# Side-chain replacements in a minibinder against a TIGR00725 family protein

Our target was a TIGR00725 family protein.

Target sequence: MDRPYVAVIGAGQATPEQERVAERVGALLAEAGAVLVSGGRGGVMLASCRGAYERGGTTVGLLPGADRAEGNPFLTVALPTGMGELRNGLVARTADGLIAVGGGWGTLSEIGFAMRLGRPLAAVGSWTVSGPEAGLSYPTVETAEAAVSLVLRQLS

Starting minibinder: SIVKRVTYRDKKYGPIVTIPEDANEEIIAAALRALNVKLLELFGGSVDEDDLEPIGEKDEEVRLN

This is the structural model for those sequences.
């Protein structure tokens, strides 16, 4: 009905493979009519925003600082939150679903928010997490295509 | 290429957002969604398009490919 909002989270310094995956995820989301939600900085964030933007997709950056100049050049909407690391929770809350590509502790925090909020999540080469209770996991897939298909199917 | 942008301030609470000068309904909706997620968490409130005021800045930005 309404356009899905899908966050792409991941490594702040991306390997070439992570860049290729993230850029492909962004392109596929734009082709599907989804809005890409991002922390708006570098690495996976930049690559996914580039992929979506170059396909005419809308990209939303929730920036940690107060200055939109901190954002990568592929943001359609730039929102300087001024919240520093706490903005990671806003990324997850703004999204309807999430795709994680690699990443460190910041990505893990966004995964935690996504799972707490019950958002569909697919991982490509990211954290594998299990909790003490059943149902506290999310799928890991091998490709951008599988990740996008899985998340968007759950949002339809 | 260069895209003209306008920075808006929400008149009720003060946060800002920057979008293209000729933003369509989808882009405006995305801006409002992101603003309202923050505003609900911090202030228990929300804004609509009529609550956005331009703050007199128009930026040109070079896009990297």
């Amino acid at each position: 009905m309404d356009r899905p909002y899908v966050a792409v989270i991941g490594a702040g310094q991306a390997t070439p493979e992570q860049e290729r995956v993230a850029e492909r995820v962004g392109a596929l989301l734009a082709e599907a009519g989804a809005v890409l939600v991002s922390g708006g900085r570098g690495g996976v964030m930049l690559a996914s925003c580039r992929g979506a933007y170059e396909r005419g997709g809308t990209t939303v950056g929730l920036l940690p600082g107060a200055d939109r100049a901190e954002g990568n050049p592929f943001l359609t909407v730039a929102l300087p939150t001024g919240m520093g690391e706490l903005r990671n929770g806003l990324v997850a809350r703004t999204a309807d679903g999430l795709i994680a590509v690699g990443g460190g502790w910041g990505t893990l925090s966004e995964i935690g928010f996504a799972m707490r909020l019950g958002r569909p999540l697919a991982a490509v080469g990211s954290w594998t997490v299990s909790g003490p209770e059943a149902g506290l996991s999310y799928p890991t897939v091998e490709t951008a295509e599988a990740a996008v298909s899985l998340v968007l199917r759950q949002l339809s | 290429s260069i895209v003209k942008r306008v920075t808006y301030r929400d008149k009720k609470y003060g946060p800002i957002v920057t979008i293209p000068e000729d933003a369509n309904e989808e882009i405006i909706a995305a801006a409002l969604r992101a603003l309202n997620v923050k505003l609900l968490e911090l202030f228990g409130g929300s804004v609509d398009e009529d609550d956005l005021e331009p703050i007199g800045e128009k930026d040109e930005e070079v896009r990297l490919n």

Every structure and binding effect that follows was computed rather than measured, so please take each as a prediction.

## 1. Lys38Arg

We begin in the binder's helix, where Lys38Arg lowered predicted affinity. Lysine had hydrogen-bonded to the backbone of target Thr81 and rested against Met83 and Leu90. Arginine kept that bond but traded contact with Met83 for Thr81, and binder Leu42 lost Met83 too. The broader head group probably fitted this hydrophobic patch less well.

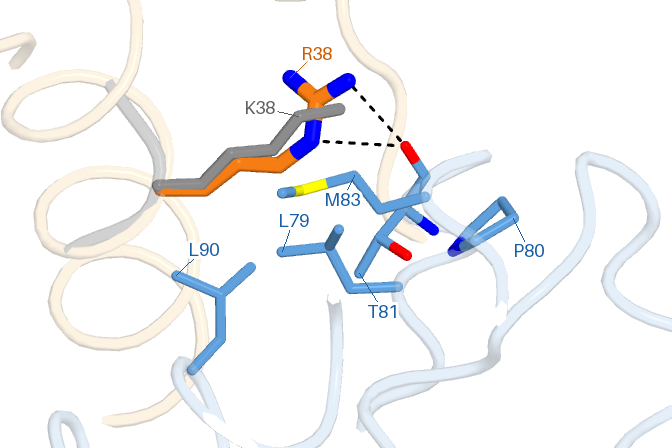
Lys38Arg beside target Thr81, Met83 and Leu90, with the old side chain gray, the new one orange and target residues blue. These views use one predicted model apiece and draw its polar contacts as dashes; the text goes by what most predictions agree on, which may be fewer bonds.

## 2. Thr18Val

With Thr18Val, in the second strand, predicted affinity was far lower. Threonine had lain against target Arg68 and made a backbone-to-backbone hydrogen bond with target Ala78. The variant had no reliable binding pose, which those contacts did not explain, since valine has nearly the same shape. The starting sequence remained the working design.

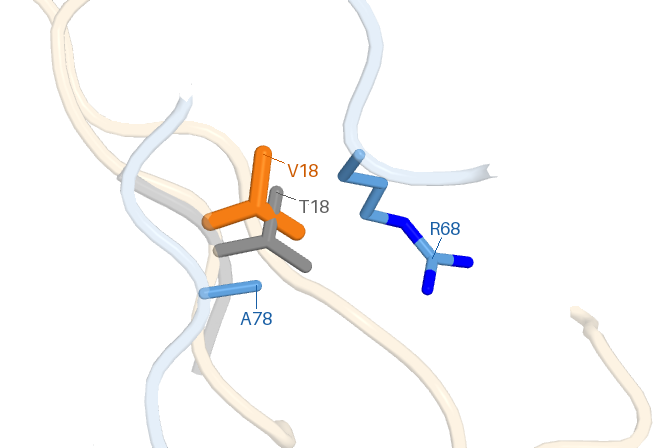
Thr18Val, laid onto the earlier pose, near target Arg68 and Ala78.

## 3. Asp59Glu

Asp59Glu, in the third strand, gave much higher predicted affinity and became the working design. Neither acid had a steady contact with the target. Elsewhere, though, binder Val62 met target Phe74, binder Leu64 met target Tyr53, and binder Arg5 exchanged a hydrogen bond to the target backbone at Thr76 for one at Pro73. The extra methylene may have acted indirectly, letting the end of the binder settle against those aromatic rings.

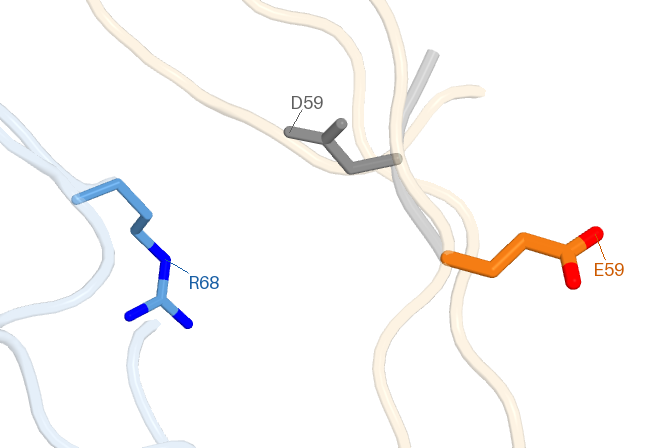
Asp59Glu, shown with target Arg68.

## 4. Ile16Gln

Predicted affinity fell with Ile16Gln. In the second strand, isoleucine had sat against target Pro80, whereas glutamine only grazed it and neighboring Leu79. Binder Arg5 also lost its bond to target Pro73. A polar amide was presumably a poorer partner for a hydrophobic proline ring.

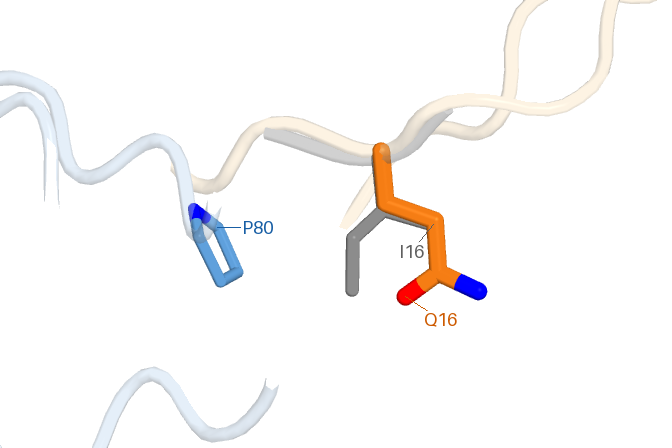
Ile16Gln next to target Pro80.

## 5. Thr18Ile + Glu41Ala

The pair Thr18Ile + Glu41Ala lowered predicted affinity sharply. Threonine had contacted target Arg68 and Ala78, while the glutamate, in the helix, had formed a salt bridge with target Arg93. The new design could not be placed with confidence, and this result alone could not separate the two replacements.

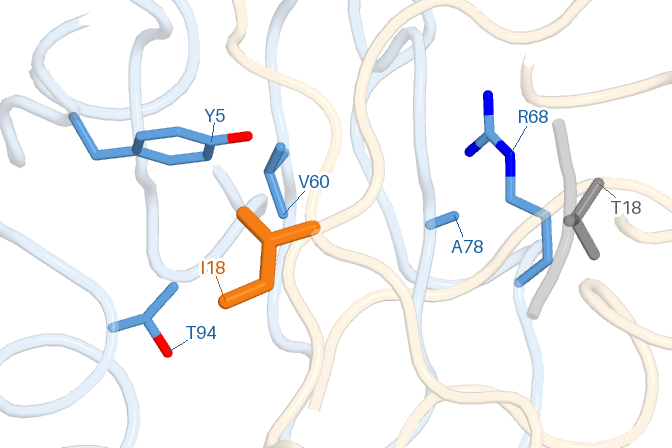
Thr18Ile, superimposed on the earlier pose, with target residues including Arg68 and Ala78.

## 6. Ala30Val

Ala30Val left predicted affinity about the same. This helix alanine had touched target Tyr5 and hydrogen-bonded to it through the backbone. Valine lost the bond but kept the contact, and also reached target Val35, Thr58, Val60 and Val77, while binder Val17 came away from target Leu79. Gains and losses apparently cancelled, and the working design kept alanine.

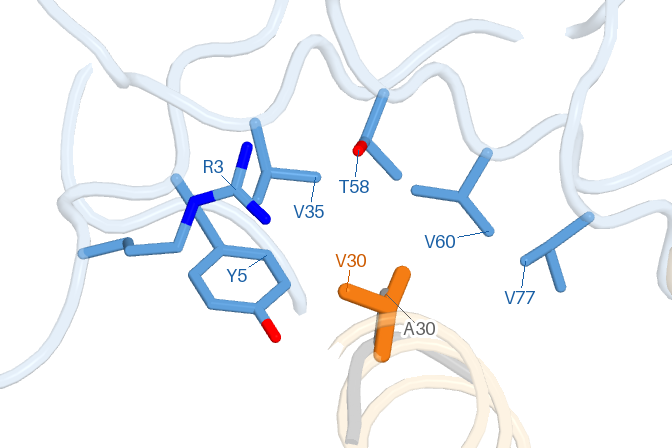
Ala30Val among target Tyr5, Val35, Thr58, Val60 and Val77.

## 7. Thr18Ile + Asn65Val

Next came Thr18Ile + Asn65Val, with far lower predicted affinity and no dependable pose. The binder's terminal asparagine had only brushed target Glu23 and Glu54, whereas its Thr18 had paired with a target strand. Two designs with Ile18 had now fared badly, casting suspicion on that larger side chain, although neither isolated it.

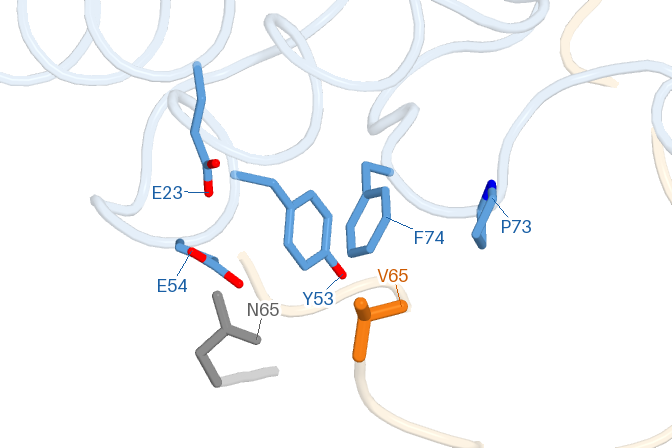
Asn65Val, laid onto the earlier pose, near target Glu23, Tyr53 and Glu54.

## 8. Ile27Tyr

Ile27Tyr brought a steep drop in predicted affinity. Isoleucine had reached from the helix to target Thr76; with tyrosine, no convincing complex emerged. The likely reading was that a long, rigid ring did not fit a space that had suited a compact aliphatic group.

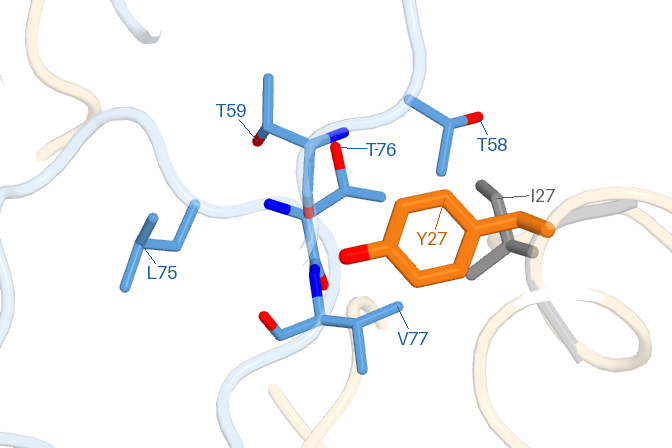
Ile27Tyr, superimposed on the earlier pose, beside target Thr58, Thr76 and Val77.

## 9. Leu35Ile

For Leu35Ile, also in the helix, predicted affinity was much lower. Both isomers touched target Leu79, and binder Glu41 even gained a contact with target Leu90, so the contacts did not account for the loss. One possibility was that isoleucine's branch, closer to the backbone, sat less comfortably in the helix.

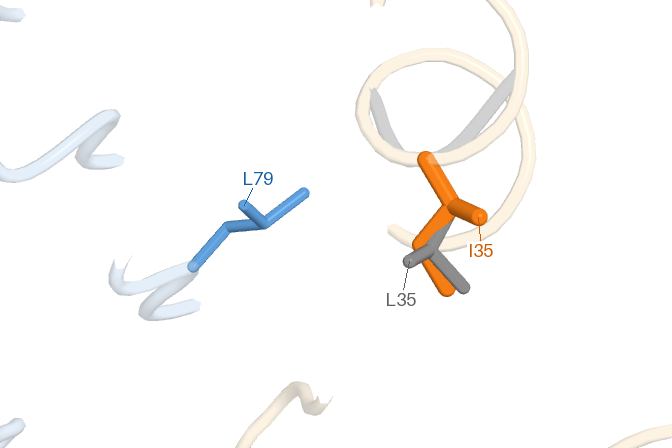
Leu35Ile against target Leu79.

## 10. Ala34Gly

Removing a methyl group with Ala34Gly lowered predicted affinity. Alanine had lightly touched target Val60, Leu62, Leu79 and Thr94, and glycine no longer reached Val60. Binder Lys38 gained contact with target Met83, but binder Arg5 lost its bond to target Pro73. Glycine may have left a small gap and made the helix more flexible.

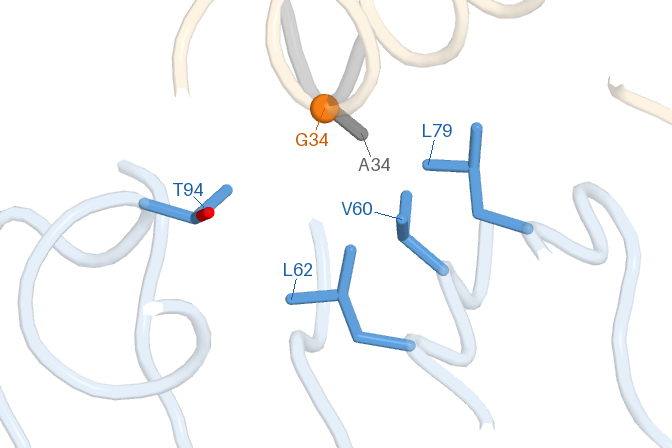
Ala34Gly facing target Val60, Leu62, Leu79 and Thr94.

## 11. Thr18Glu + Arg33Glu

Together, Thr18Glu + Arg33Glu gave far lower predicted affinity, and the binder's placement became uncertain. Threonine had contacted target Arg68 and Ala78. The helix arginine had lain along target Tyr5 and Thr94, hydrogen-bonded to the latter's backbone and formed a salt bridge with target Asp96. Reversing that charge could have turned attraction into repulsion, but either replacement might have caused the loss.

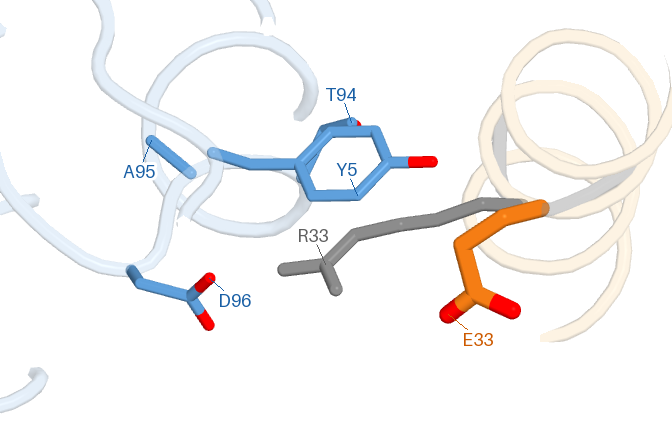
Arg33Glu, laid onto the earlier pose, near target Tyr5, Thr94 and Asp96.

## 12. Thr18Val

Thr18Val returned, now alongside Glu59, and predicted affinity was higher, so it entered the working design. Valine kept both the contact with target Arg68 and the backbone hydrogen bond to target Ala78, leaving no new contact to explain the gain. Valine favors strands and may have suited the hydrocarbon part of the arginine side chain. Yet the same replacement had fared very badly with Asp59 in the binder, so any advantage seemed to depend on the rest of the interface.

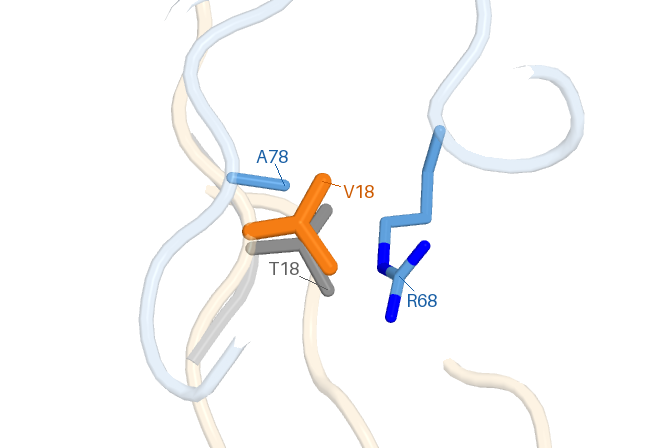
Thr18Val beside target Arg68 and Ala78.

## 13. Arg5Leu + Ala34Glu

Predicted affinity dropped steeply with Arg5Leu + Ala34Glu, and no trustworthy pose remained. In the first strand, leucine removed a positive charge close to target Arg68, but also the side chain that had hydrogen-bonded to target Pro73. Glutamate put bulk and charge where alanine had faced target Val60, Leu79 and Thr94. Either could have been costly.

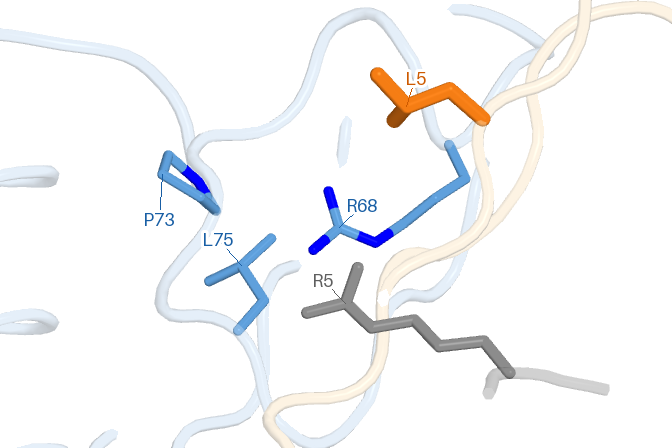
Arg5Leu, superimposed on the earlier pose, near target Arg68, Pro73 and Leu75.

## 14. Ser46Thr

The loop replacement Ser46Thr made predicted affinity much lower. Neither residue steadily touched the target. Binder Lys38 and Glu41 picked up contacts with target Leu79 and Leu90, while binder Arg5, Ile16 and Glu26 lost their links to target Pro73, Pro80 and Thr58, respectively. Such scattered changes suggested that the loop influenced how the whole binder sat.

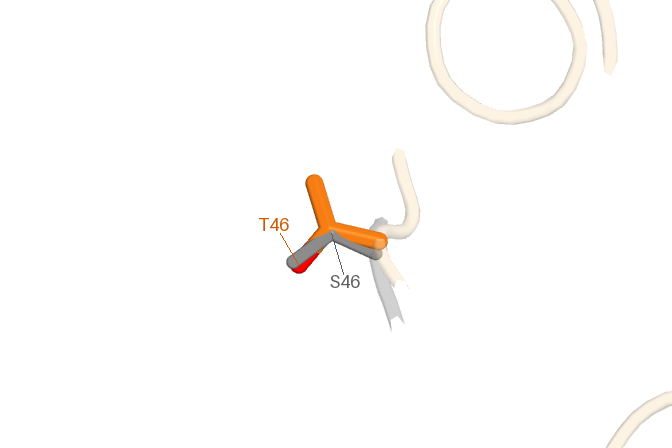
Ser46Thr, with no target residue close enough to draw.

## 15. Ala34Leu

Back in the helix, Ala34Leu lowered predicted affinity greatly. Alanine had just reached target Val60, Leu79 and Thr94, and the leucine design had no well-defined pose. These largely hydrophobic neighbors might have looked inviting, but with glycine also unfavorable, the space seemed to suit a methyl group and little more.

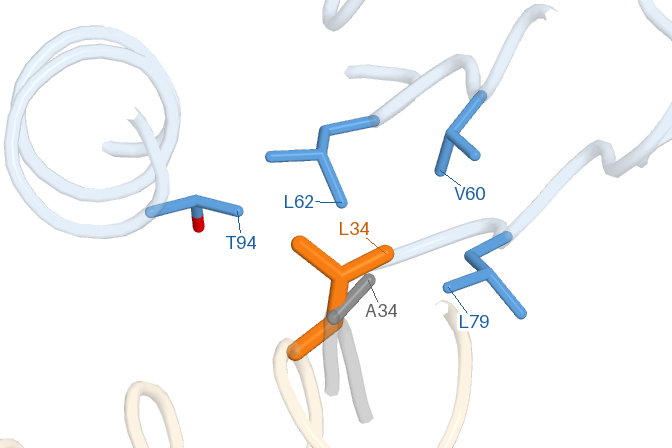
Ala34Leu among target Val60, Leu62, Leu79 and Thr94.

## 16. Val62Phe

Val62Phe, in the third strand, came out lower in predicted affinity. Valine had nestled against both target Tyr53 and Phe74, whereas phenylalanine kept only Tyr53. Binder Glu41 gained target Leu90, but binder Arg5 lost its bond to target Pro73. The smaller side chain apparently fitted the two rings better.

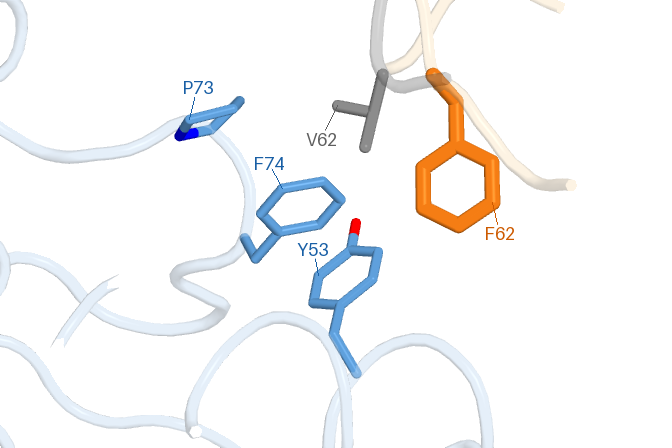
Val62Phe near target Tyr53, Pro73 and Phe74.

## 17. Ile16Phe

With Ile16Phe, predicted affinity was lower. Phenylalanine still lay against target Pro80, but the bond from binder Arg5 to target Pro73 disappeared, as it had with glutamine. Hydrophobicity alone therefore seemed insufficient here, and isoleucine's shape probably mattered too.

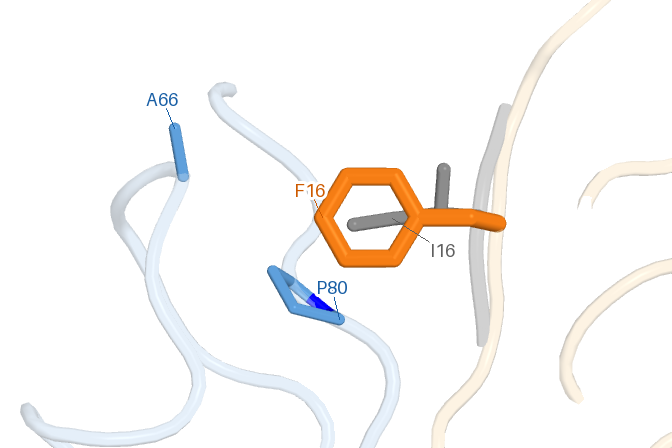
Ile16Phe beside target Ala66 and Pro80.

## 18. Glu21Ala + Glu41Ala

Glu21Ala + Glu41Ala raised predicted affinity, and both joined the working design. Binder position 21, in a loop, had no steady target contact before or after. At position 41, alanine gave up the packing and salt bridge with target Arg93 and only skimmed target Leu90. The contacts did not explain the gain, and neither replacement could be credited alone. Exposed salt bridges often contribute little, however, which may be why this one could be spared.

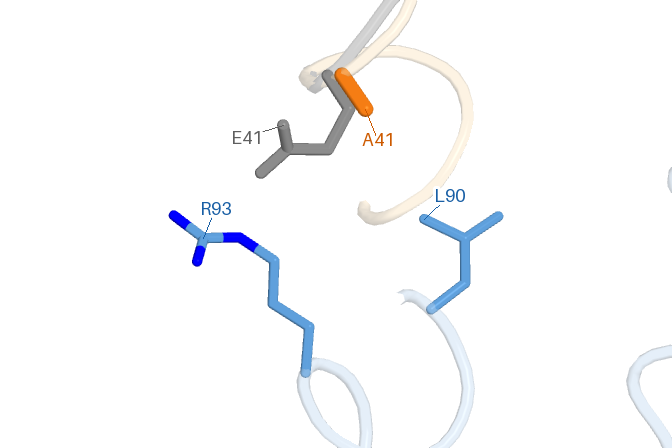
Glu41Ala near target Leu90 and Arg93.

## What this target wanted from a binder

That last design was the best overall. It carried Thr18Val + Glu21Ala + Glu41Ala + Asp59Glu, with a confidently modeled interface and far higher predicted affinity than the start.

Final sequence: SIVKRVTYRDKKYGPIVVIPADANEEIIAAALRALNVKLLALFGGSVDEDDLEPIGEKEEEVRLN

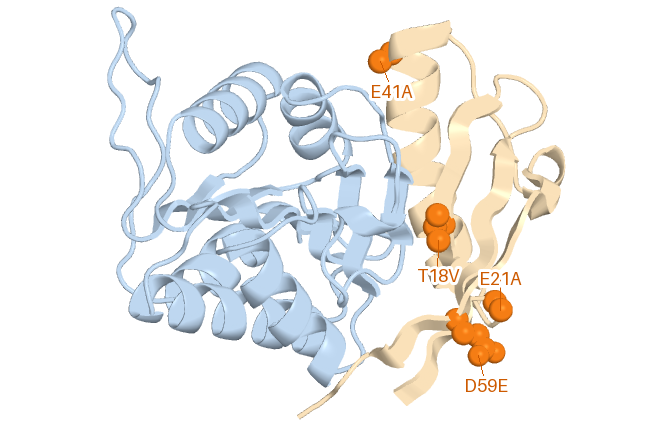
The final complex, with the target pale blue, the binder pale orange and side chains that differ from the start as orange spheres.

The predictions favored a hydrophobic binder strand, from Ile16 to Pro20, running along target Thr76 to Pro80 and bonded to the backbone of target Ala78. Isoleucine was preferred at binder position 16, and valine at 18 once Glu59 was present. That glutamate, despite making no steady contact, came with the packing of binder Val62 and Leu64 on the target's Tyr53 and Phe74 patch. The best design also kept the bond from binder Arg5 to target Pro73.

Along the binder's helix, the models favored aliphatic Ile27 and Leu35 against target Thr76 and Leu79, and a small alanine at 34, while position 30 accepted alanine or valine. Binder Arg33 supplied a positive charge for target Asp96, and binder Lys38 a hydrogen bond to target Thr81. Binder Val37 and Leu42 covered target Leu90 and Met83, and alanines at binder positions 21 and 41 were favored as a pair.

The predictions argued against aromatic rings at binder positions 16, 27 and 62, glutamine at 16, glycine or leucine at 34, and the combinations containing Ile18 or a reversed charge at 33. They also warned against assuming that a similar side chain was safe: Lys38Arg lowered predicted affinity, and Leu35Ile and Ser46Thr lowered it greatly.